Designing a minibinder against an LXG domain-containing protein

The target was an LXG domain-containing protein from Pediococcus argentinicus, possibly a single domain of it. Its site was almost entirely helical, formed by stretches near both ends of the chain and a few residues from the middle.

Target sequence: MRTNNIQKYANSITTVTDIVEKTGDQVDPFFQQLKEALKNNKVSELGTDKLSEIKDHFQIATDAYRKCEDIIQKAQAPVQLIGKHRQFQSAFKNYTSACQDMVDAVDPEKQTVNEQKFNQSEADQEQDMEKVTSALTRIMNMLL

Starting binder, 84 residues: MSRESYYIRIQFRLLRLARLILQFALALRDSRDDGGSSEEVRELREAIIEVVAETIDEARDNGEDDREIRELIERLIRAVERLM

Predicted structure:
């Protein structure tokens, strides 16, 4: 059995996409809890311990995406794909940065959330994920 | 980490679809080396069809006529067709 560069590259991409989906599933309950509290102006009622837990899980998710950035950086794109790969890499880096902004918006000690930063992060995550999937579909069109 | 809006939920479905199509292409290539269709190839094809249907249904259920999302799905489907 022989591994070629296209197979290795495709496997790296499937590893990243699998991590992203599973990470999203794991963090979603914590996001929903905070989002509901924000909608109801009840962030302080969550308490310091719950807000710390939410922030920690947001950080765990963001750290998983940073590991994905390393996988993407080390993936050896075929020559004809280098441009699209760099678009994918750039979009994914921006998505990860937007996720870090949401971590940073949560302040368990003050029992507050910086709502402007939280909302901007949410908008950025939507925009950046669209760019991730767009670059990915271009990569796939060229690979196949 | 937000998957609240319909728009970002669709992106995660497209990401899953792309993953399945890549796995299908790799499995199809391996199947040709073994001289026949494998159960993995069939299962991945069925999974792709299911995700496409779910994505279209979600778009319809949300009242979205999103040309960009439809174009992305069509590109992915054409990639699958080229493998066939």

All structures and binding outcomes here were computed, and none was measured. The binder met the target through its N-terminal loop and helices 1 and 3. Each design was made from, and compared with, the best one so far, called the reference.

The first design, I8R with D30K, was predicted to lose affinity. In helix 1, binder I8 had packed against target E126, whereas arginine hydrogen-bonded to target Q125. Binder D30 had only grazed target Q7, and lysine found no steady partner. Binder M1 also lost target V27, F58 and C99, so the cost may have come from disturbed hydrophobic packing at the N-terminus.

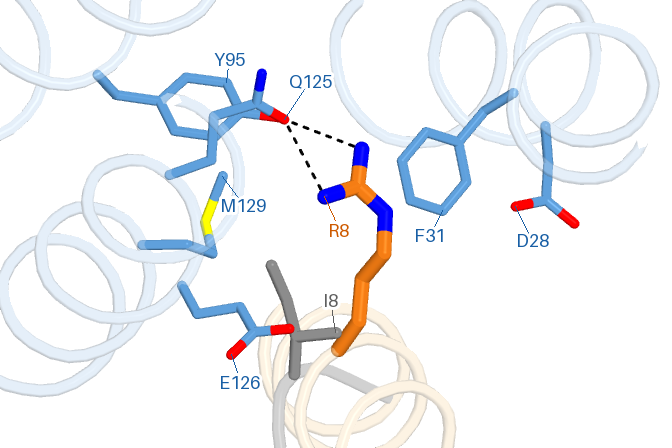
I8R near target Q125, E126 and M129, with the old side chain gray, the new one orange and target residues blue. Only one of the repeated predictions is pictured each time, with dashes for its possible hydrogen bonds; only those that persist from model to model count as bonds in the text.

S2F with Q11F made the binder much less potent in the prediction. Binder S2, in the loop, had hydrogen-bonded to target E122, and binder Q11, in helix 1, to target T133. Phenylalanine side chains could make neither bond. The pose shifted, and binder F2 took over target V27, F58 and C99 from M1, while F11 lay against target T133, L136 and T137. The new packing apparently did not repay what it displaced.

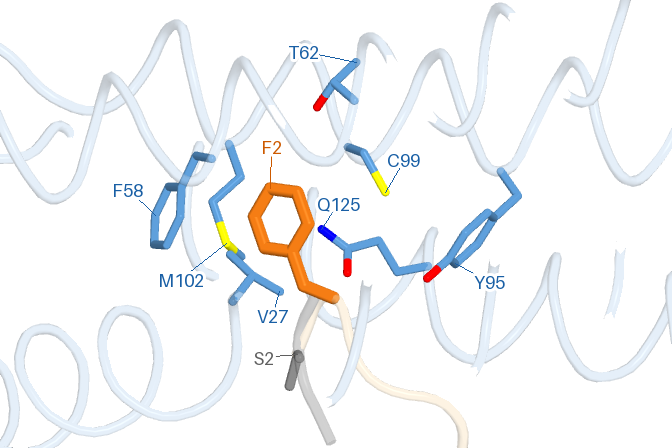
S2F with target V27, F58, C99 and M102.

The design carrying S5D and L15F was expected to associate far less readily than the reference. Binder S5 had hydrogen-bonded to target E126, and binder L15 had packed on target T17 and V20. No reliable pose emerged, so the new contacts were unknown. Aspartate might have repelled the glutamate, or the ring might have crowded helix 1.

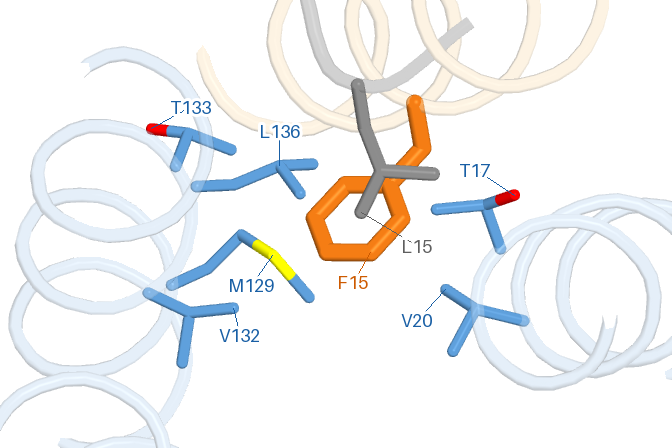
L15F with target T17, V20, M129 and V132.

After E4D and N62H, predicted affinity was about unchanged. In the loop, the shorter aspartate kept target F31 and Q32 but moved its salt bridge from target K39 to K35, and sat near the like charge of target E122. Binder position 62, in helix 2, had no steady contact either way. The loop seemed able to use either lysine, and the reference stayed.

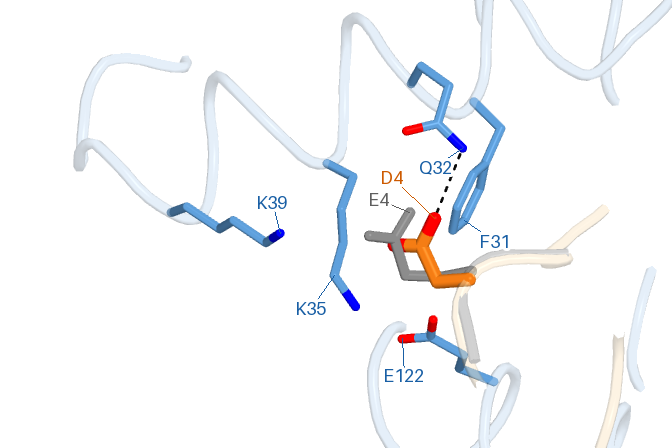
E4D with target F31, Q32, K35, K39 and E122.

Given A18L and L72F, the design was expected to roughly equal the reference. Binder A18, in helix 1, had packed on target L136 and M140, while leucine only brushed these and their neighbors. In helix 3, binder F72 rested on target T137 as L72 had. The extra bulk brought no evident benefit and was not kept.

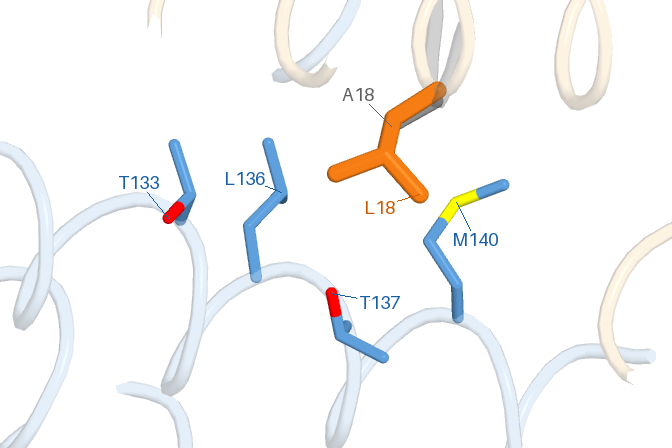
A18L with target T133, L136, T137 and M140.

With Q23N and R82N, the modelled strength of binding persisted. Binder position 23 still packed on target T14. Late in helix 3, binder R82 gave up its hydrogen bond to target N141, and asparagine merely grazed target L144. That bond therefore seemed dispensable, and the reference was unchanged.

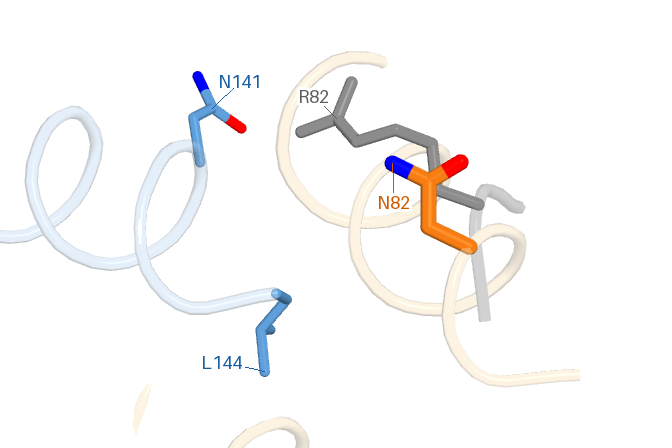
R82N with target N141 and L144.

Y6A with L76Y gave a predicted gain in affinity. Binder position 6 had no steady target contact before or after. In helix 3, tyrosine kept the packing of binder L76 on target T137 and M140 and added a hydrogen bond to T137. A ring bearing a hydroxyl plausibly suited this partly polar patch, although Y6A could have helped indirectly. Both substitutions entered the reference.

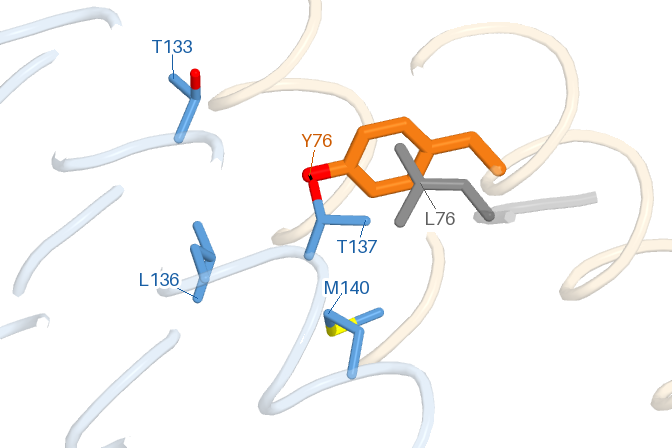
L76Y with target T133, L136, T137 and M140.

M1F with F12H was predicted to render the binder less potent. Binder M1 had occupied a hydrophobic pocket lined by target V27, F58, C99 and M102. Phenylalanine reached further, to target A61, Y65 and V103, but lost the backbone hydrogen bond to target Y95. Binder F12 had packed on target V20 and M129, whereas the more polar histidine only skimmed target Y95 and M129. That lost packing was a plausible cause.

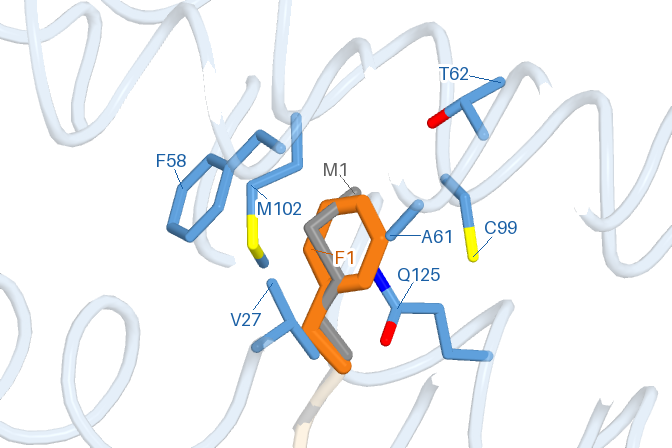
M1F with target V27, F58, C99 and M102.

The design with I8Q and A79V was expected to associate more readily than the reference. Binder I8 had lain on target Q125, E126 and M129, and glutamine kept only E126, a charged neighbor that may have suited a neutral polar group. Binder V79 lightly touched target T137, M140, N141 and L144, where alanine had grazed only L144. Along helix 3, binder L72 gained target T133 and S134 and binder R75 bonded to S134, though Y76 lost its bond to target T137. Neither substitution could be credited alone, and both were carried forward.

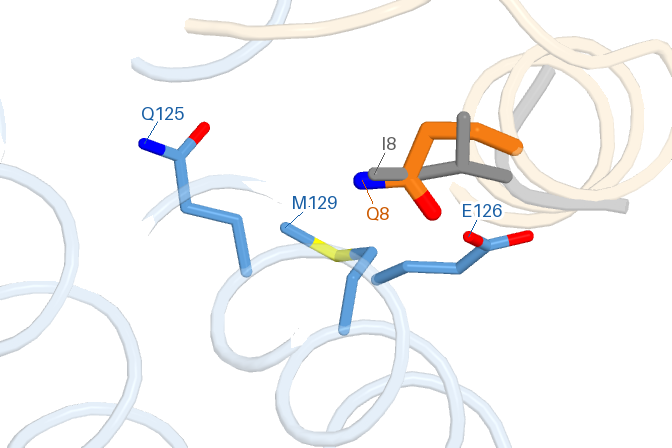
I8Q with target Q125, E126 and M129.

After M1F and Q11I, predicted affinity was reduced. Binder F1 retained the pocket contacts and added target A61. Binder I11 still packed on target M129 and E130 but could not hydrogen-bond to target T133, and binder S5 lost its bond to target E126. These polar losses may have contributed, but neither substitution was tested alone.

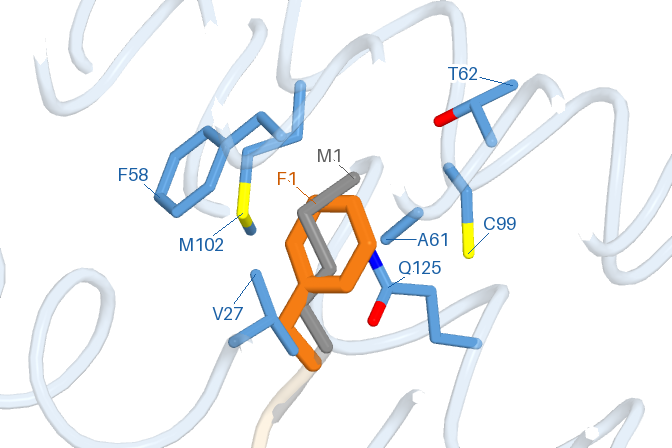
M1F with target F58, A61, C99 and M102.

Given M1I and A18M, the design was expected to fall far short of the reference. Binder I1 kept the pocket contacts of methionine. Binder M18 spread beyond target L136 and M140 to T133 and T137, while binder L15 left target T17 and V20 for M129. The long side chain may have pushed helix 1 out of place, although leucine had been tolerated there and a cost from M1I could not be excluded.

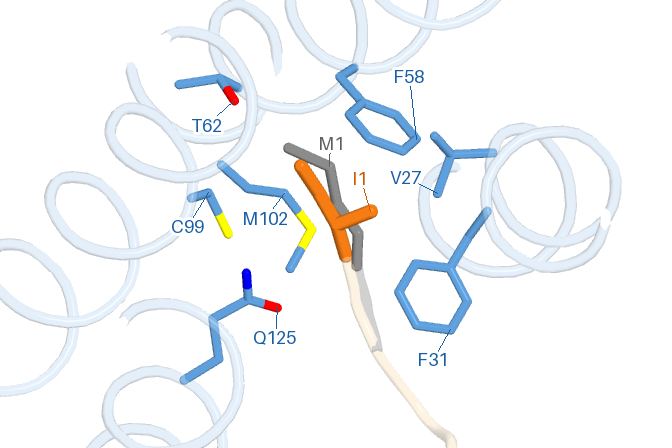
M1I with target V27, F31, F58, C99 and M102.

With A18V and R75I, the modelled strength of binding grew. Binder V18 kept target M140 but not L136. Binder R75 had bonded to target S134 and packed on T137, close to the like charge of target R138. Isoleucine lay instead on target M140, N141 and L144, and binder R19 gained a salt bridge to target D18. Trading repulsion for hydrophobic packing was a reasonable explanation, though valine may have shared the credit. The pair joined the reference.

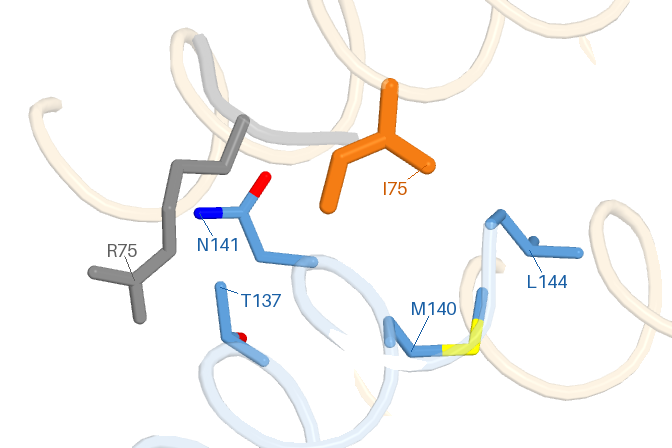
R75I with target T137, M140, N141 and L144, the old binder laid onto the new pose.

Y7K with Q11I brought essentially no change in predicted affinity and was not adopted. Binder Y7, in helix 1, had packed on target E126 and E130, and lysine formed a salt bridge with E130. Binder I11 again exchanged the hydrogen bond to target T133 for packing. Either the salt bridge compensated, or that bond mattered little.

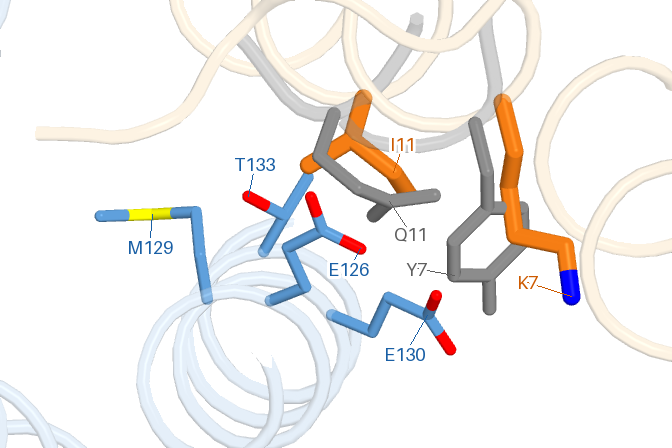
Q11I and Y7K with target E126, M129, E130 and T133.

M1F with I69L left the binder about equally potent in the prediction. Binder position 69, in helix 3, had no steady target contact, making this the clearest look at F1. The ring added target F31, A61, Y65 and V103 but lost the backbone bond to target Y95. Wider contact gave no apparent advantage, which suggested that the earlier losses with M1F depended on its partners. The reference kept methionine.

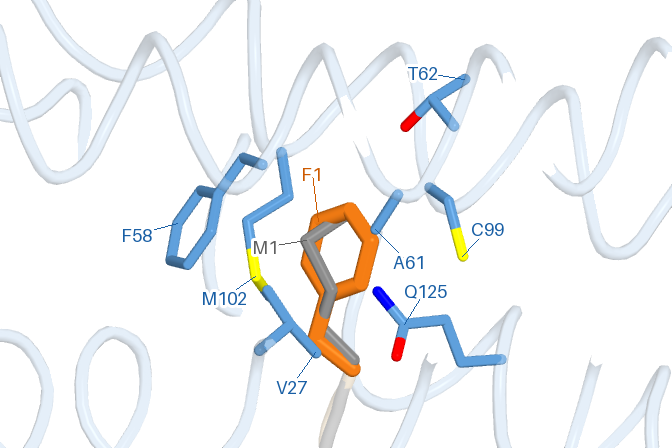
M1F with target V27, F58, A61, C99 and M102.

The design bearing Q8H and R82F was expected to associate less readily than the reference. Binder H8 added target Q125 to the E126 and M129 contacts of glutamine. Binder R82 had bonded to the backbone of target L144, whereas phenylalanine had no steady contact, and binder E71 lost its salt bridge to target R138. Helix 3 may have loosened, but R82N had been tolerated earlier, so the loss of arginine alone was a doubtful explanation.

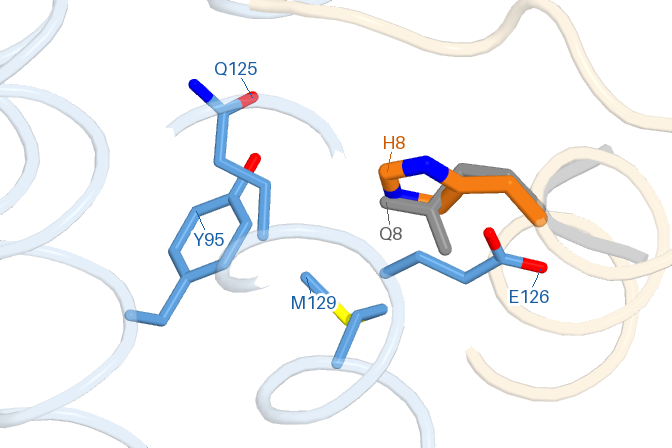
Q8H with target Y95, Q125, E126 and M129.

After S2T and E68N, predicted affinity stayed about the same. Threonine preserved the hydroxyl of binder S2 and its bond to target E122. In helix 3, binder N68 still packed on target T137 but lacked the hydrogen bond to it and the salt bridge to target R138 that E68 had made. A new salt bridge from binder R3 to target D28 may have offset this. Neither substitution was kept.

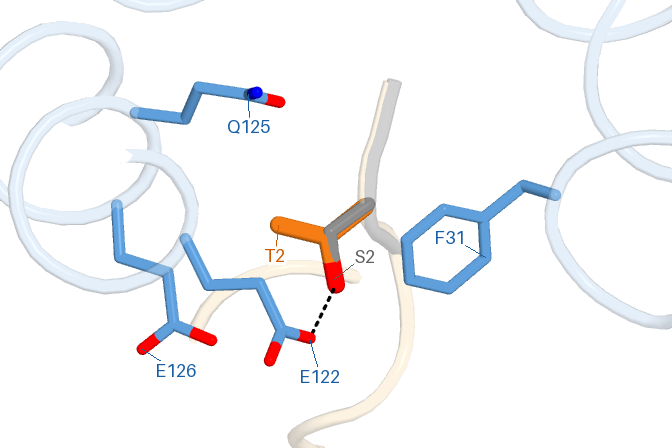
S2T with target F31, E122, Q125 and E126.

Given M1F and L15A, the design was expected to fall well below the reference. Binder F1 still occupied the pocket, but A15 no longer reached target T17 and V20, meeting target T14 and M140 instead. The pose shifted, and binder S2 lost its bonds to target E122 and Q125. Since M1F had appeared in a neutral pair on this same reference, the shortening of L15 was the likelier cause.

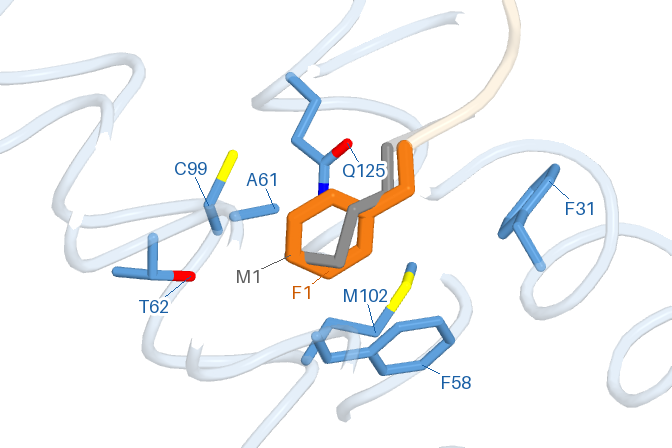
M1F with target F31, F58, A61, C99 and M102.

The best design overall carried Y6A, I8Q, A18V, R75I, L76Y and A79V. It was predicted to bind far better than the starting binder, with a confidently modelled interface.

Final sequence: MSRESAYQRIQFRLLRLVRLILQFALALRDSRDDGGSSEEVRELREAIIEVVAETIDEARDNGEDDREIRELIEIYIRVVERLM

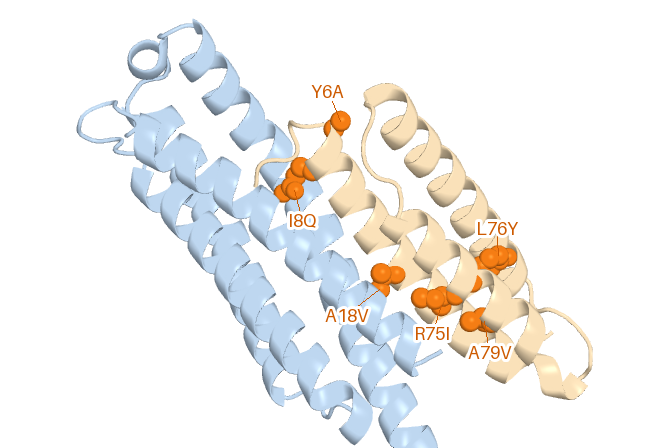
The final complex, with the target pale blue, the binder pale orange and side chains that differ from the start as orange spheres.

At the binder's N-terminus, the predictions favored a hydrophobic residue at position 1 in the pocket of target V27, F58, C99 and M102, where methionine sufficed. Beside it they favored a small hydroxyl side chain at position 2 for target E122, and an acid at position 4 for the nearby target lysines. Along helix 1, they favored glutamine at position 8 by target E126, phenylalanine at 12 and leucine at 15 against target V20, and compact valine at 18 against target M140. In helix 3, they favored branched hydrophobic residues at 75 and 79 toward target M140 and L144, with acids at 68 and 71 facing target R138, though the one at 68 proved replaceable. Tyrosine at 76 arrived with a predicted gain but was not among the final contacts.

The predictions argued against aromatic rings at binder positions 2 and 11 together, a larger or smaller residue at 15, arginine or histidine at 8, histidine at 12, methionine at 18, and a positive charge beside target R138. Because substitutions came in pairs, each of these preferences remained an inference. The largest predicted losses came when the pose shifted or became uncertain, or when binder L15 left its place on the target.